# Substitutions in a nanobody designed against the molybdopterin synthase sulfur carrier subunit

The target is the Arabidopsis molybdopterin synthase sulfur carrier subunit.

Target sequence: MDKEVTKIESDDTSSVEIKVLLFARARELTGVPDLTLKMPSGSTTQKCLDELVLKFPSLEEVRSCVVLALNEEYTTDSAIVQHRDELAIIPPISGG

Starting nanobody, numbered sequentially along the chain: QVQLVESGGGLVQPGGSLRLSCAASGFTSSFHGMGWYRQAPGKQRELVARFLGAYYPKYADSVKGRFTISGDNAKNTVYLQMNSLKPEDTAVYYCNAVTGRDNGIGIENDYWGQGTQVTVSS

Predicted starting complex, target first:
């Protein structure tokens, strides 16, 4: 195939980039309020969370008790993320 | 067991203001989010305002710029300041809280208050 890529674009032509928002304990465990995550096209919210735990193993502490929101709407672990989506990771808020 | 108690509803003239409060009690763990919904006669319950995460508010388009949600996590209380009220805001306003699953992702339980009536009429 002679349509081959420039050097910079050879990584993944079927990927999406999302913004991950980290709240409460998740923000504490990672040290950041947000980040950009590059995922294969068709990735689920569960797969995004799995990738986050690989990048930040400390998130294992909360991965089984989070609520997810996609573009400000509560969602499940099976929703498909799209390019430029915002995925919020919401562990329980400490009661005080 | 969880209780959500709303207060602050009432009758007010168009252009007026009300402040709603919702106090949560009887919980065994922290909530994942809290907010306000409303239901007018003959209509479906609709979102008015809610927090996503610790303090990231979302508003229905119809109330943006007029209503403000705020919270006091130390008191497990959420407030809704309603300004520039219109007859279309007449509804029963419900407090909502959500908790996640112990062994899974997503919402497991929704908790609802009994509601407080807001009536905007001349």
């Amino acid at each position: 195939m002679d349509k081959e890529v420039t050097k910079i674009e050879s990584d993944d032509t079927s990927s999406v980039e999302i913004k991950v928002l980290l709240f409460a304990r998740a923000r504490e465990l990672t040290g950041v309020p947000d980040l950009t995550l590059k995922m294969p096209s068709g990735s689920t919210t569960q797969k995004c969370l799995d990738e986050l735990v690989l990048k930040f193993p400390s998130l294992e502490e909360v991965r089984s008790c989070v609520v997810l929101a996609l573009n400000e709407e509560y969602t499940t672990d099976s929703a498909i993320v799209q390019h430029r989506d915002e995925l919020a990771i919401i562990p329980p808020i400490s009661g005080g | 067991q969880v209780q959500l108690v709303e207060s602050g509803g009432g009758l007010v003239q168009p252009g007026g203001s009300l402040r709603l409060s919702c106090a949560a009690s009887g919980f065994t763990s922290s909530f994942h989010g809290m907010g306000w919904y409303r239901q007018a006669p003959g209509k479906q319950r609709e979102l008015v305002a809610r927090f996503l995460g610790a303090y990231y508010p979302k508003y229905a388009d119809s109330v943006k710029g007029r209503f403000t949600i705020s919270g006091d996590n130390a008191k497990n209380t959420v407030y809704l300041q309603m300004n520039s009220l219109k007859p279309e805001d007449t509804a029963v306003y419900y407090c909502n809280a959500v908790t996640g699953r112990d062994n899974g992702i997503g919402i497991e339980n929704d908790y609802w208050g009994q509601g407080t009536q807001v009536t905007v009429s001349s």

All structures and outcomes are computed, and none is measured experimentally.

## p.Tyr56Trp/p.Asn103Lys

With p.Tyr56Trp/p.Asn103Lys, the binder is predicted to bind about as tightly as the starting sequence, which remains the working design. Binder Tyr56 originally rests against target Leu21 and Phe23, while Asn103 grazes target Ser64. The candidate cannot be placed reliably, so whether tryptophan preserves the hydrophobic contact is unknown.

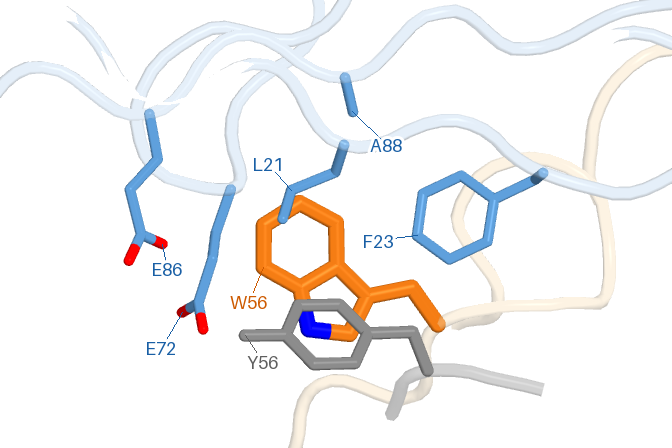
p.Tyr56Trp near target Leu21 and Phe23, with the old side chain gray, the new one orange and target residues blue. In every panel, a dashed line is a polar contact in that particular model; the text goes by what most predictions agree on, which may be fewer bonds.

## p.Ser30Gly/p.Leu52Tyr

Once p.Ser30Gly/p.Leu52Tyr is in the sequence, expected affinity is essentially unchanged, and neither substitution is kept. Binder position 30 trades packing against target Pro92 for a backbone hydrogen bond with Ser94. Binder Tyr52 retains leucine's contacts with target Ala69 and Tyr74 but loses Glu72. These gains and losses may cancel.

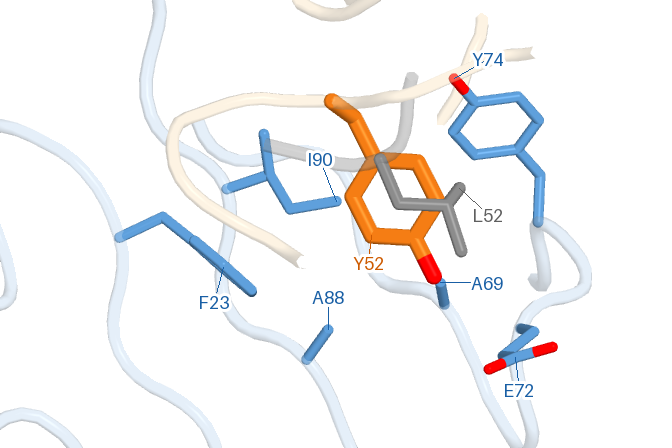
p.Leu52Tyr near target Ala69, Glu72 and Tyr74.

## p.Gly53Tyr/p.Asp102Gln

Modelling of p.Gly53Tyr/p.Asp102Gln gives roughly unaltered binding, so the working design stands. Binder Gly53 lightly touches target Phe23, Ile90 and Ile93, and Asp102 brushes target Ser64. The candidate's orientation is uncertain, leaving no contacts to explain the result.

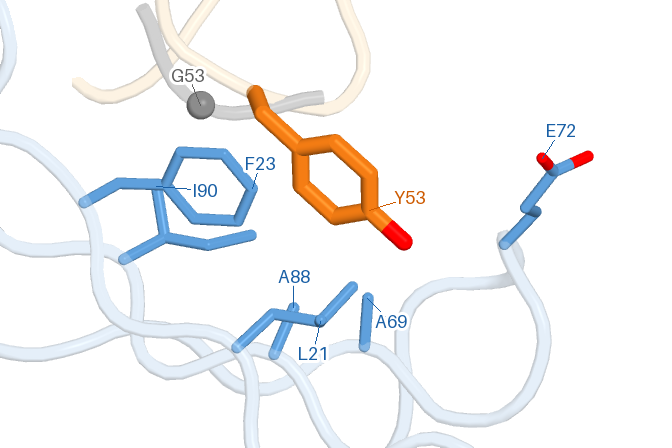
p.Gly53Tyr near target Phe23 and Ile90.

## p.Leu52Tyr/p.Ile105Gly

For p.Leu52Tyr/p.Ile105Gly, predicted affinity improves, and the candidate becomes the working design. Binder Tyr52 keeps target Tyr74 and exchanges Ala69 and Glu72 for Ile90. Gly105 gives up isoleucine's packing against target Leu49, Leu68 and Asp77.

The binder's surrounding CDR3 loop loses backbone hydrogen bonds from Gly104 and Gly106 to target Ser64 and Val66. Instead, Gly104 bonds to the backbone of target Asp77, while binder Arg101 meets target Cys65 and bonds to the Val66 backbone. Glycine's flexibility may permit this arrangement, although neither substitution is tested alone.

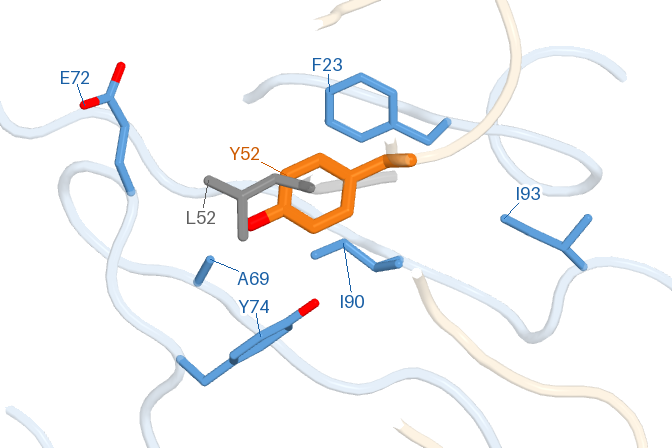
p.Leu52Tyr near target Tyr74 and Ile90.

## p.His32Met/p.Tyr55Trp/p.Gly105His

With p.His32Met/p.Tyr55Trp/p.Gly105His, the binder is predicted to bind far less tightly, and the candidate is dropped. Binder His32 hydrogen-bonds to the target Cys65 backbone amid Val67, Ile90 and Pro92, whereas binder Tyr55 and Gly105 make only marginal contact. Methionine's inability to replace that bond may contribute, but no dependable structure confirms this.

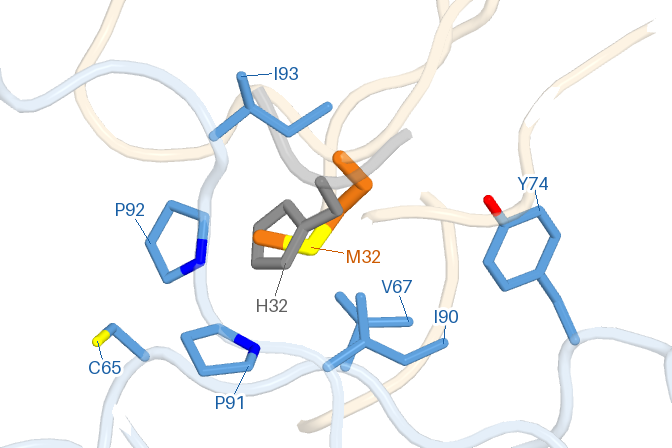
p.His32Met near target Cys65, Val67, Ile90 and Pro92.

## p.His32Asn/p.Gly100Phe/p.Arg101Asp/p.Gly105Ile

Once these four substitutions are present, expected affinity is much lower, and none is kept. Binder Arg101 forms a salt bridge with target Asp77 in the working design, so aspartate could turn attraction into repulsion. Without a reliable complex, that effect cannot be separated from altering the binder's His32 and two loop glycines.

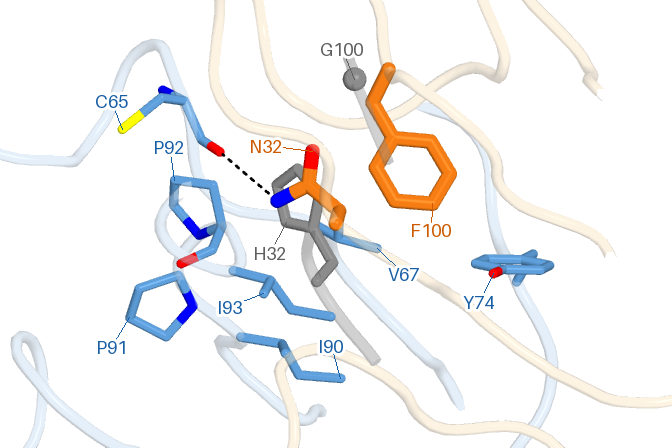
p.His32Asn/p.Gly100Phe near target Cys65, Val67 and Pro92.

## p.Ser30Val/p.His32Ile/p.Tyr52Met/p.Gly105Thr

Modelling of this combination gives severely impaired binding, and the working design is unchanged. Isoleucine cannot reproduce the hydrogen bond from binder His32 to target Cys65. Packing by binder Ser30 on target Pro92 to Ser94, and by Tyr52 on target Tyr74 and Ile90, may also suffer, but the new contacts are unresolved.

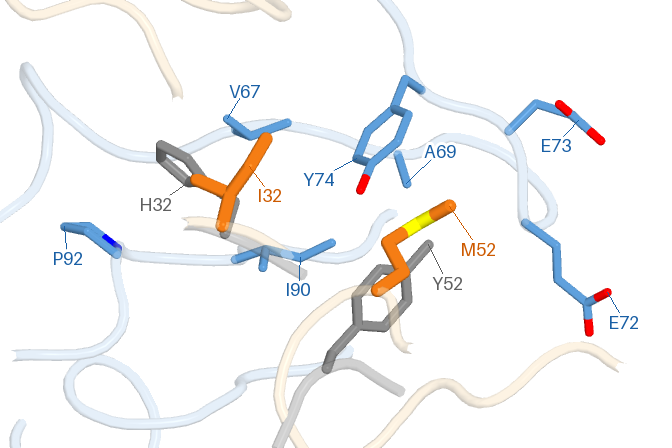
p.His32Ile/p.Tyr52Met near target Val67, Tyr74 and Ile90.

## p.Phe31Val/p.Gly33Pro/p.Gly104Arg

For p.Phe31Val/p.Gly33Pro/p.Gly104Arg, predicted affinity falls below that of the working design, which is retained. Binder Phe31 and Gly104 make backbone hydrogen bonds with target Ile93 and Asp77, respectively. Replacing two glycines, one with rigid proline, could disfavor the loop shapes these bonds need, though the candidate's placement is uncertain.

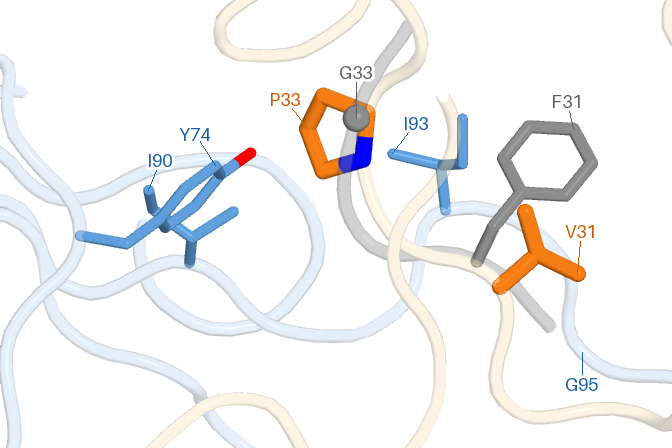
p.Phe31Val/p.Gly33Pro near target Tyr74 and Ile93.

## p.Thr28Ile/p.Tyr52Leu/p.Gly53Ala/p.Glu108Leu

With these substitutions, the binder is predicted to bind more tightly, and all four carry forward. The restored binder Leu52 contacts target Glu72 and Tyr74 and makes a backbone hydrogen bond to Tyr74. Where Gly53 only skims target Ile93, Ala53 packs against target Phe23 and Ile90, suggesting that its methyl group fills a hydrophobic gap. Binder positions 28 and 108 have no persistent target contact before or after. Individual contributions remain unknown.

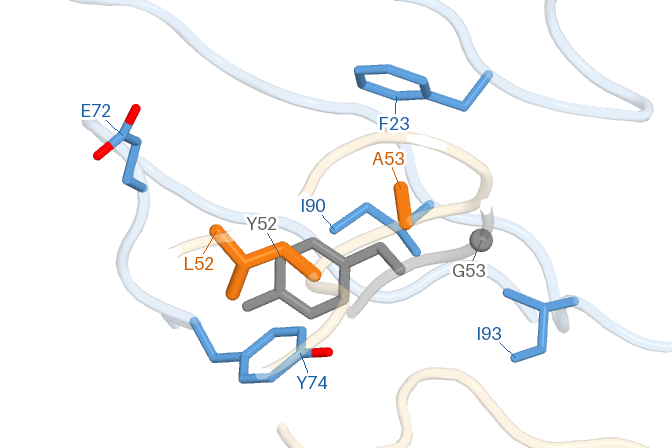
p.Tyr52Leu/p.Gly53Ala near target Phe23, Tyr74 and Ile90, with the old binder superimposed on the new pose.

## p.Tyr56Glu/p.Gly105His/p.Gly106Asn

Once p.Tyr56Glu/p.Gly105His/p.Gly106Asn is introduced, expected affinity drops sharply, and the candidate is discarded. Glutamate puts a charge where binder Tyr56 covers hydrophobic target Leu21 and Phe23. Larger residues may also crowd the loop where both binder glycines skim target Val67, Thr75 and Thr76. No trustworthy structure distinguishes these possibilities.

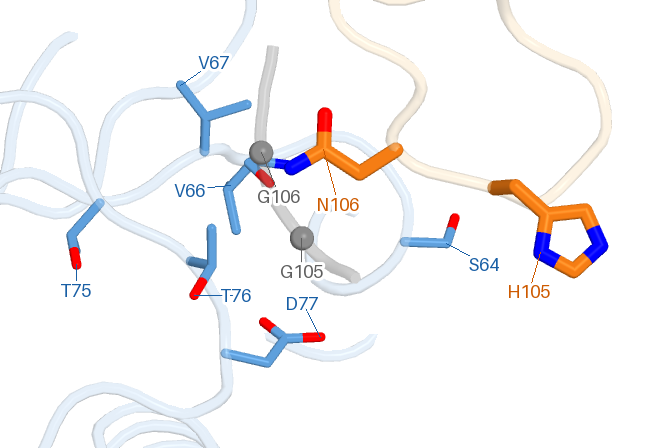
p.Gly105His/p.Gly106Asn near target Val67, Thr75 and Thr76, with the candidate superimposed on the earlier pose.

## p.Gly100Phe/p.Arg101Asp

Modelling of p.Gly100Phe/p.Arg101Asp gives greatly impaired binding, and the pair is not adopted. Binder Arg101 engages target Cys65, the Val66 backbone and Asp77, while Gly100 grazes target Val67. The new geometry is uncertain. Charge reversal beside target Asp77 plausibly harms both candidates carrying Asp101, but both also carry Phe100.

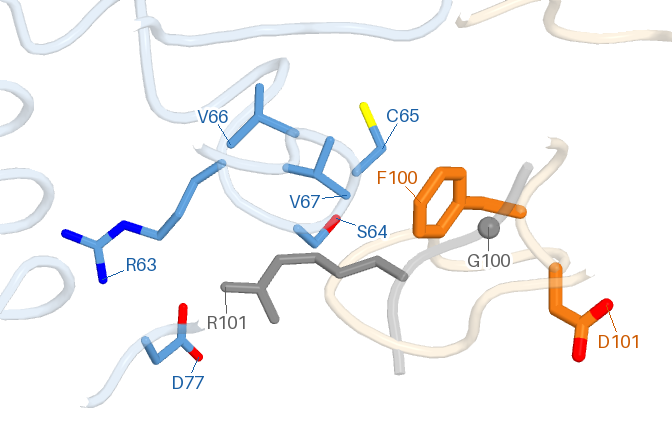
p.Gly100Phe/p.Arg101Asp near target Cys65, Val66 and Asp77, with the candidate superimposed on the earlier pose.

## p.Phe31Leu/p.Ile107Gln

For p.Phe31Leu/p.Ile107Gln, computed affinity is diminished, so the working design stays. Binder Leu31 preserves the backbone bond with target Ile93, but Gln107 loses isoleucine's packing against target Val67 and Tyr74. The salt bridge from binder Arg101 to target Asp77 also disappears. New contacts, including binder Leu108 against target Val67, apparently do not compensate.

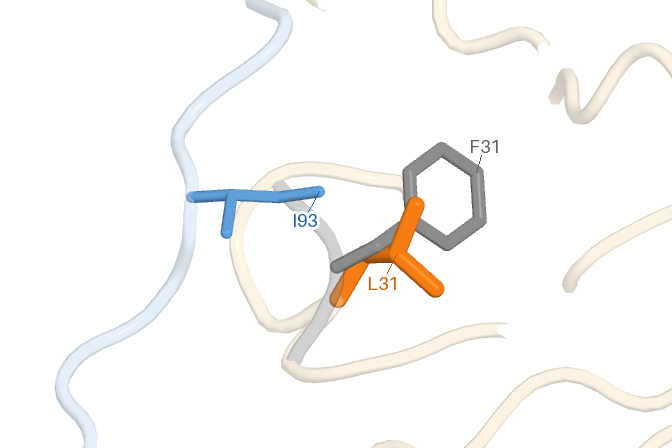
p.Phe31Leu beside target Ile93.

## p.Phe31Ile/p.Pro57Ile

With p.Phe31Ile/p.Pro57Ile, the binder is predicted to bind more tightly and becomes the working design. Binder Ile31 keeps the backbone bond with target Ile93, and Ile57 brushes target Glu72, where proline has no lasting contact. Neighboring Tyr56 gains packing against target Ala88. These small changes do not clearly explain the improvement.

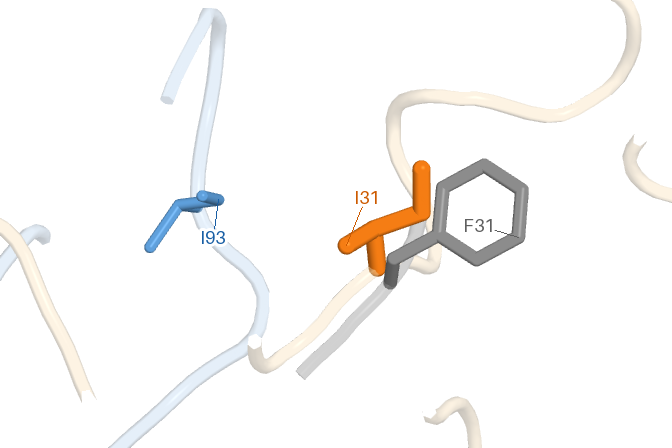
p.Phe31Ile beside target Ile93.

## p.Gly33Asp/p.Ala53Pro/p.Asn103Leu/p.Gly104Ala

Once these substitutions are made, expected affinity is far lower, and all are set aside. Binder Ala53 sits against target Phe23 and Ile90, and Gly104 bonds to the target Asp77 backbone. Binder Gly33 and Asn103 lightly touch target Tyr74 and Asp77, respectively. Added bulk and backbone restriction could disturb these regions, but the candidate has no reliable placement.

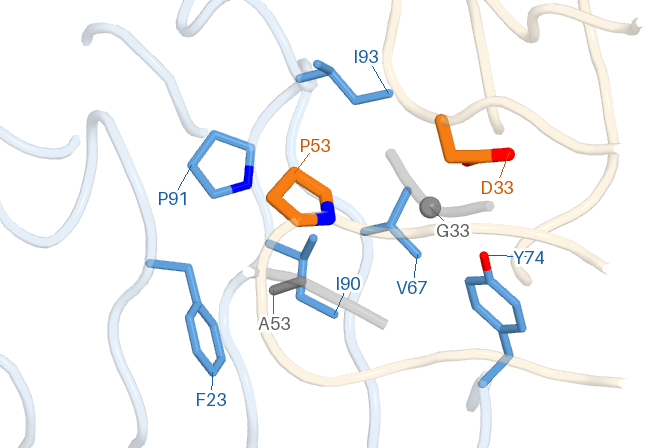
p.Gly33Asp/p.Ala53Pro near target Phe23, Tyr74 and Ile90.

## p.His32Asn/p.Gly100Phe/p.Gly105Ile

Modelling of p.His32Asn/p.Gly100Phe/p.Gly105Ile gives impaired binding, and the candidate is not kept. The binder shifts, with Ile105 again meeting target Leu49, Leu68 and Asp77. Asn32 only grazes target Pro92, and Phe100 finds no stable partner. Binder Ile31 loses its bond to target Ile93, and Arg101 loses target Cys65 and Val66. The recovered packing may come at the expense of these anchors.

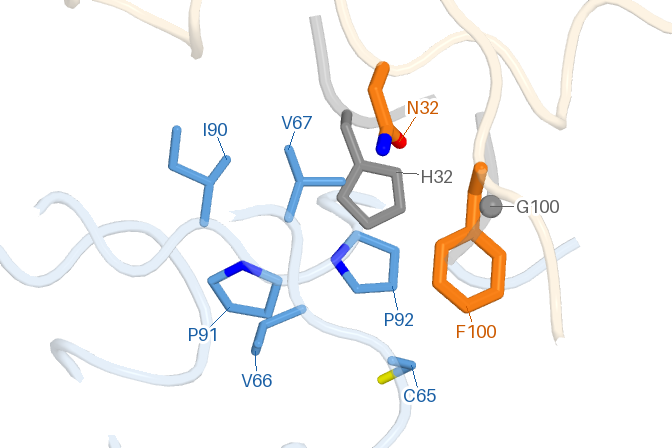
p.His32Asn/p.Gly100Phe near target Cys65, Val67 and Pro92.

## p.His32Asn/p.Leu108Lys/p.Asp110Asn

For p.His32Asn/p.Leu108Lys/p.Asp110Asn, predicted affinity improves over the working design, and all three substitutions are kept. Binder Asn32 retains histidine's hydrogen bond to the target Cys65 backbone and adds one to the Ile90 backbone, as suits an amide. Binder Arg50 bonds to the target Glu72 backbone, while Leu52 and Lys58 gain packing against target Ile90 and Glu73, respectively.

Binder positions 108 and 110 have no persistent target contact before or after, though their charge changes may contribute. The earlier losses with Asn32 may therefore reflect its accompanying substitutions.

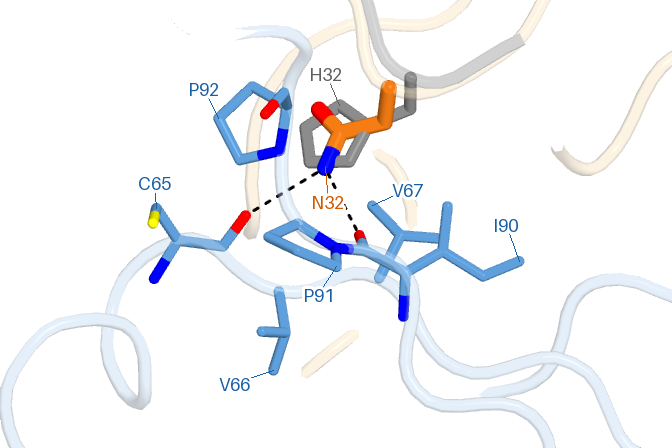
p.His32Asn near target Cys65, Val67, Ile90 and Pro92.

## Final design and target preferences

This last candidate is the best overall, with a confidently modelled interface and far better predicted binding than the start. It carries p.Thr28Ile/p.Phe31Ile/p.His32Asn/p.Gly53Ala/p.Pro57Ile/p.Ile105Gly/p.Glu108Lys/p.Asp110Asn.

Final sequence: QVQLVESGGGLVQPGGSLRLSCAASGFISSINGMGWYRQAPGKQRELVARFLAAYYIKYADSVKGRFTISGDNAKNTVYLQMNSLKPEDTAVYYCNAVTGRDNGGGIKNNYWGQGTQVTVSS

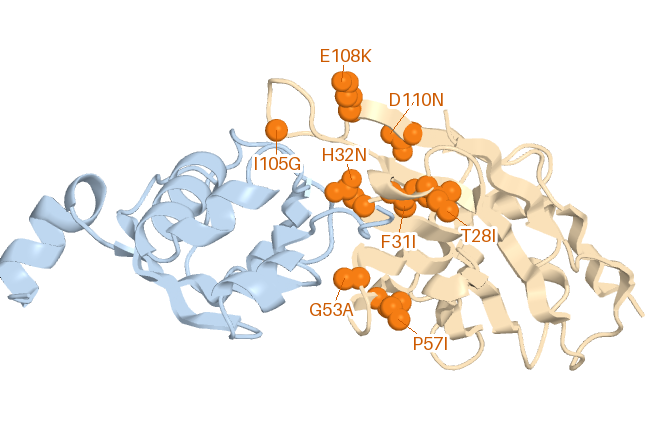
The final complex, with the target pale blue, the binder pale orange and side chains that differ from the start as orange spheres.

The predictions favor a binder that hydrogen-bonds to the target's exposed backbone. Binder position 32 suits a polar donor, asparagine or histidine, while the main chain at positions 31 and 104 pairs with target Ile93 and Asp77. Positive side chains complement the target's acidic ones: binder Arg101 meets target Asp77, and binder Arg50 and Lys58, neither of which is varied, meet target Glu73.

The favored hydrophobic contacts come from binder Leu52 against target Tyr74 and Ile90, small Ala53 against target Phe23, aromatic Tyr56 over target Leu21 and Phe23, and Ile107 against target Val67 and Tyr74.

In the final loop arrangement, the predictions favor keeping glycine at binder positions 33, 100 and 104 to 106. They disfavor nonpolar residues at 32, proline at 53, acidic residues at 56 or 101, and glutamine at 107. Each preference is inferred from substitutions made in combination.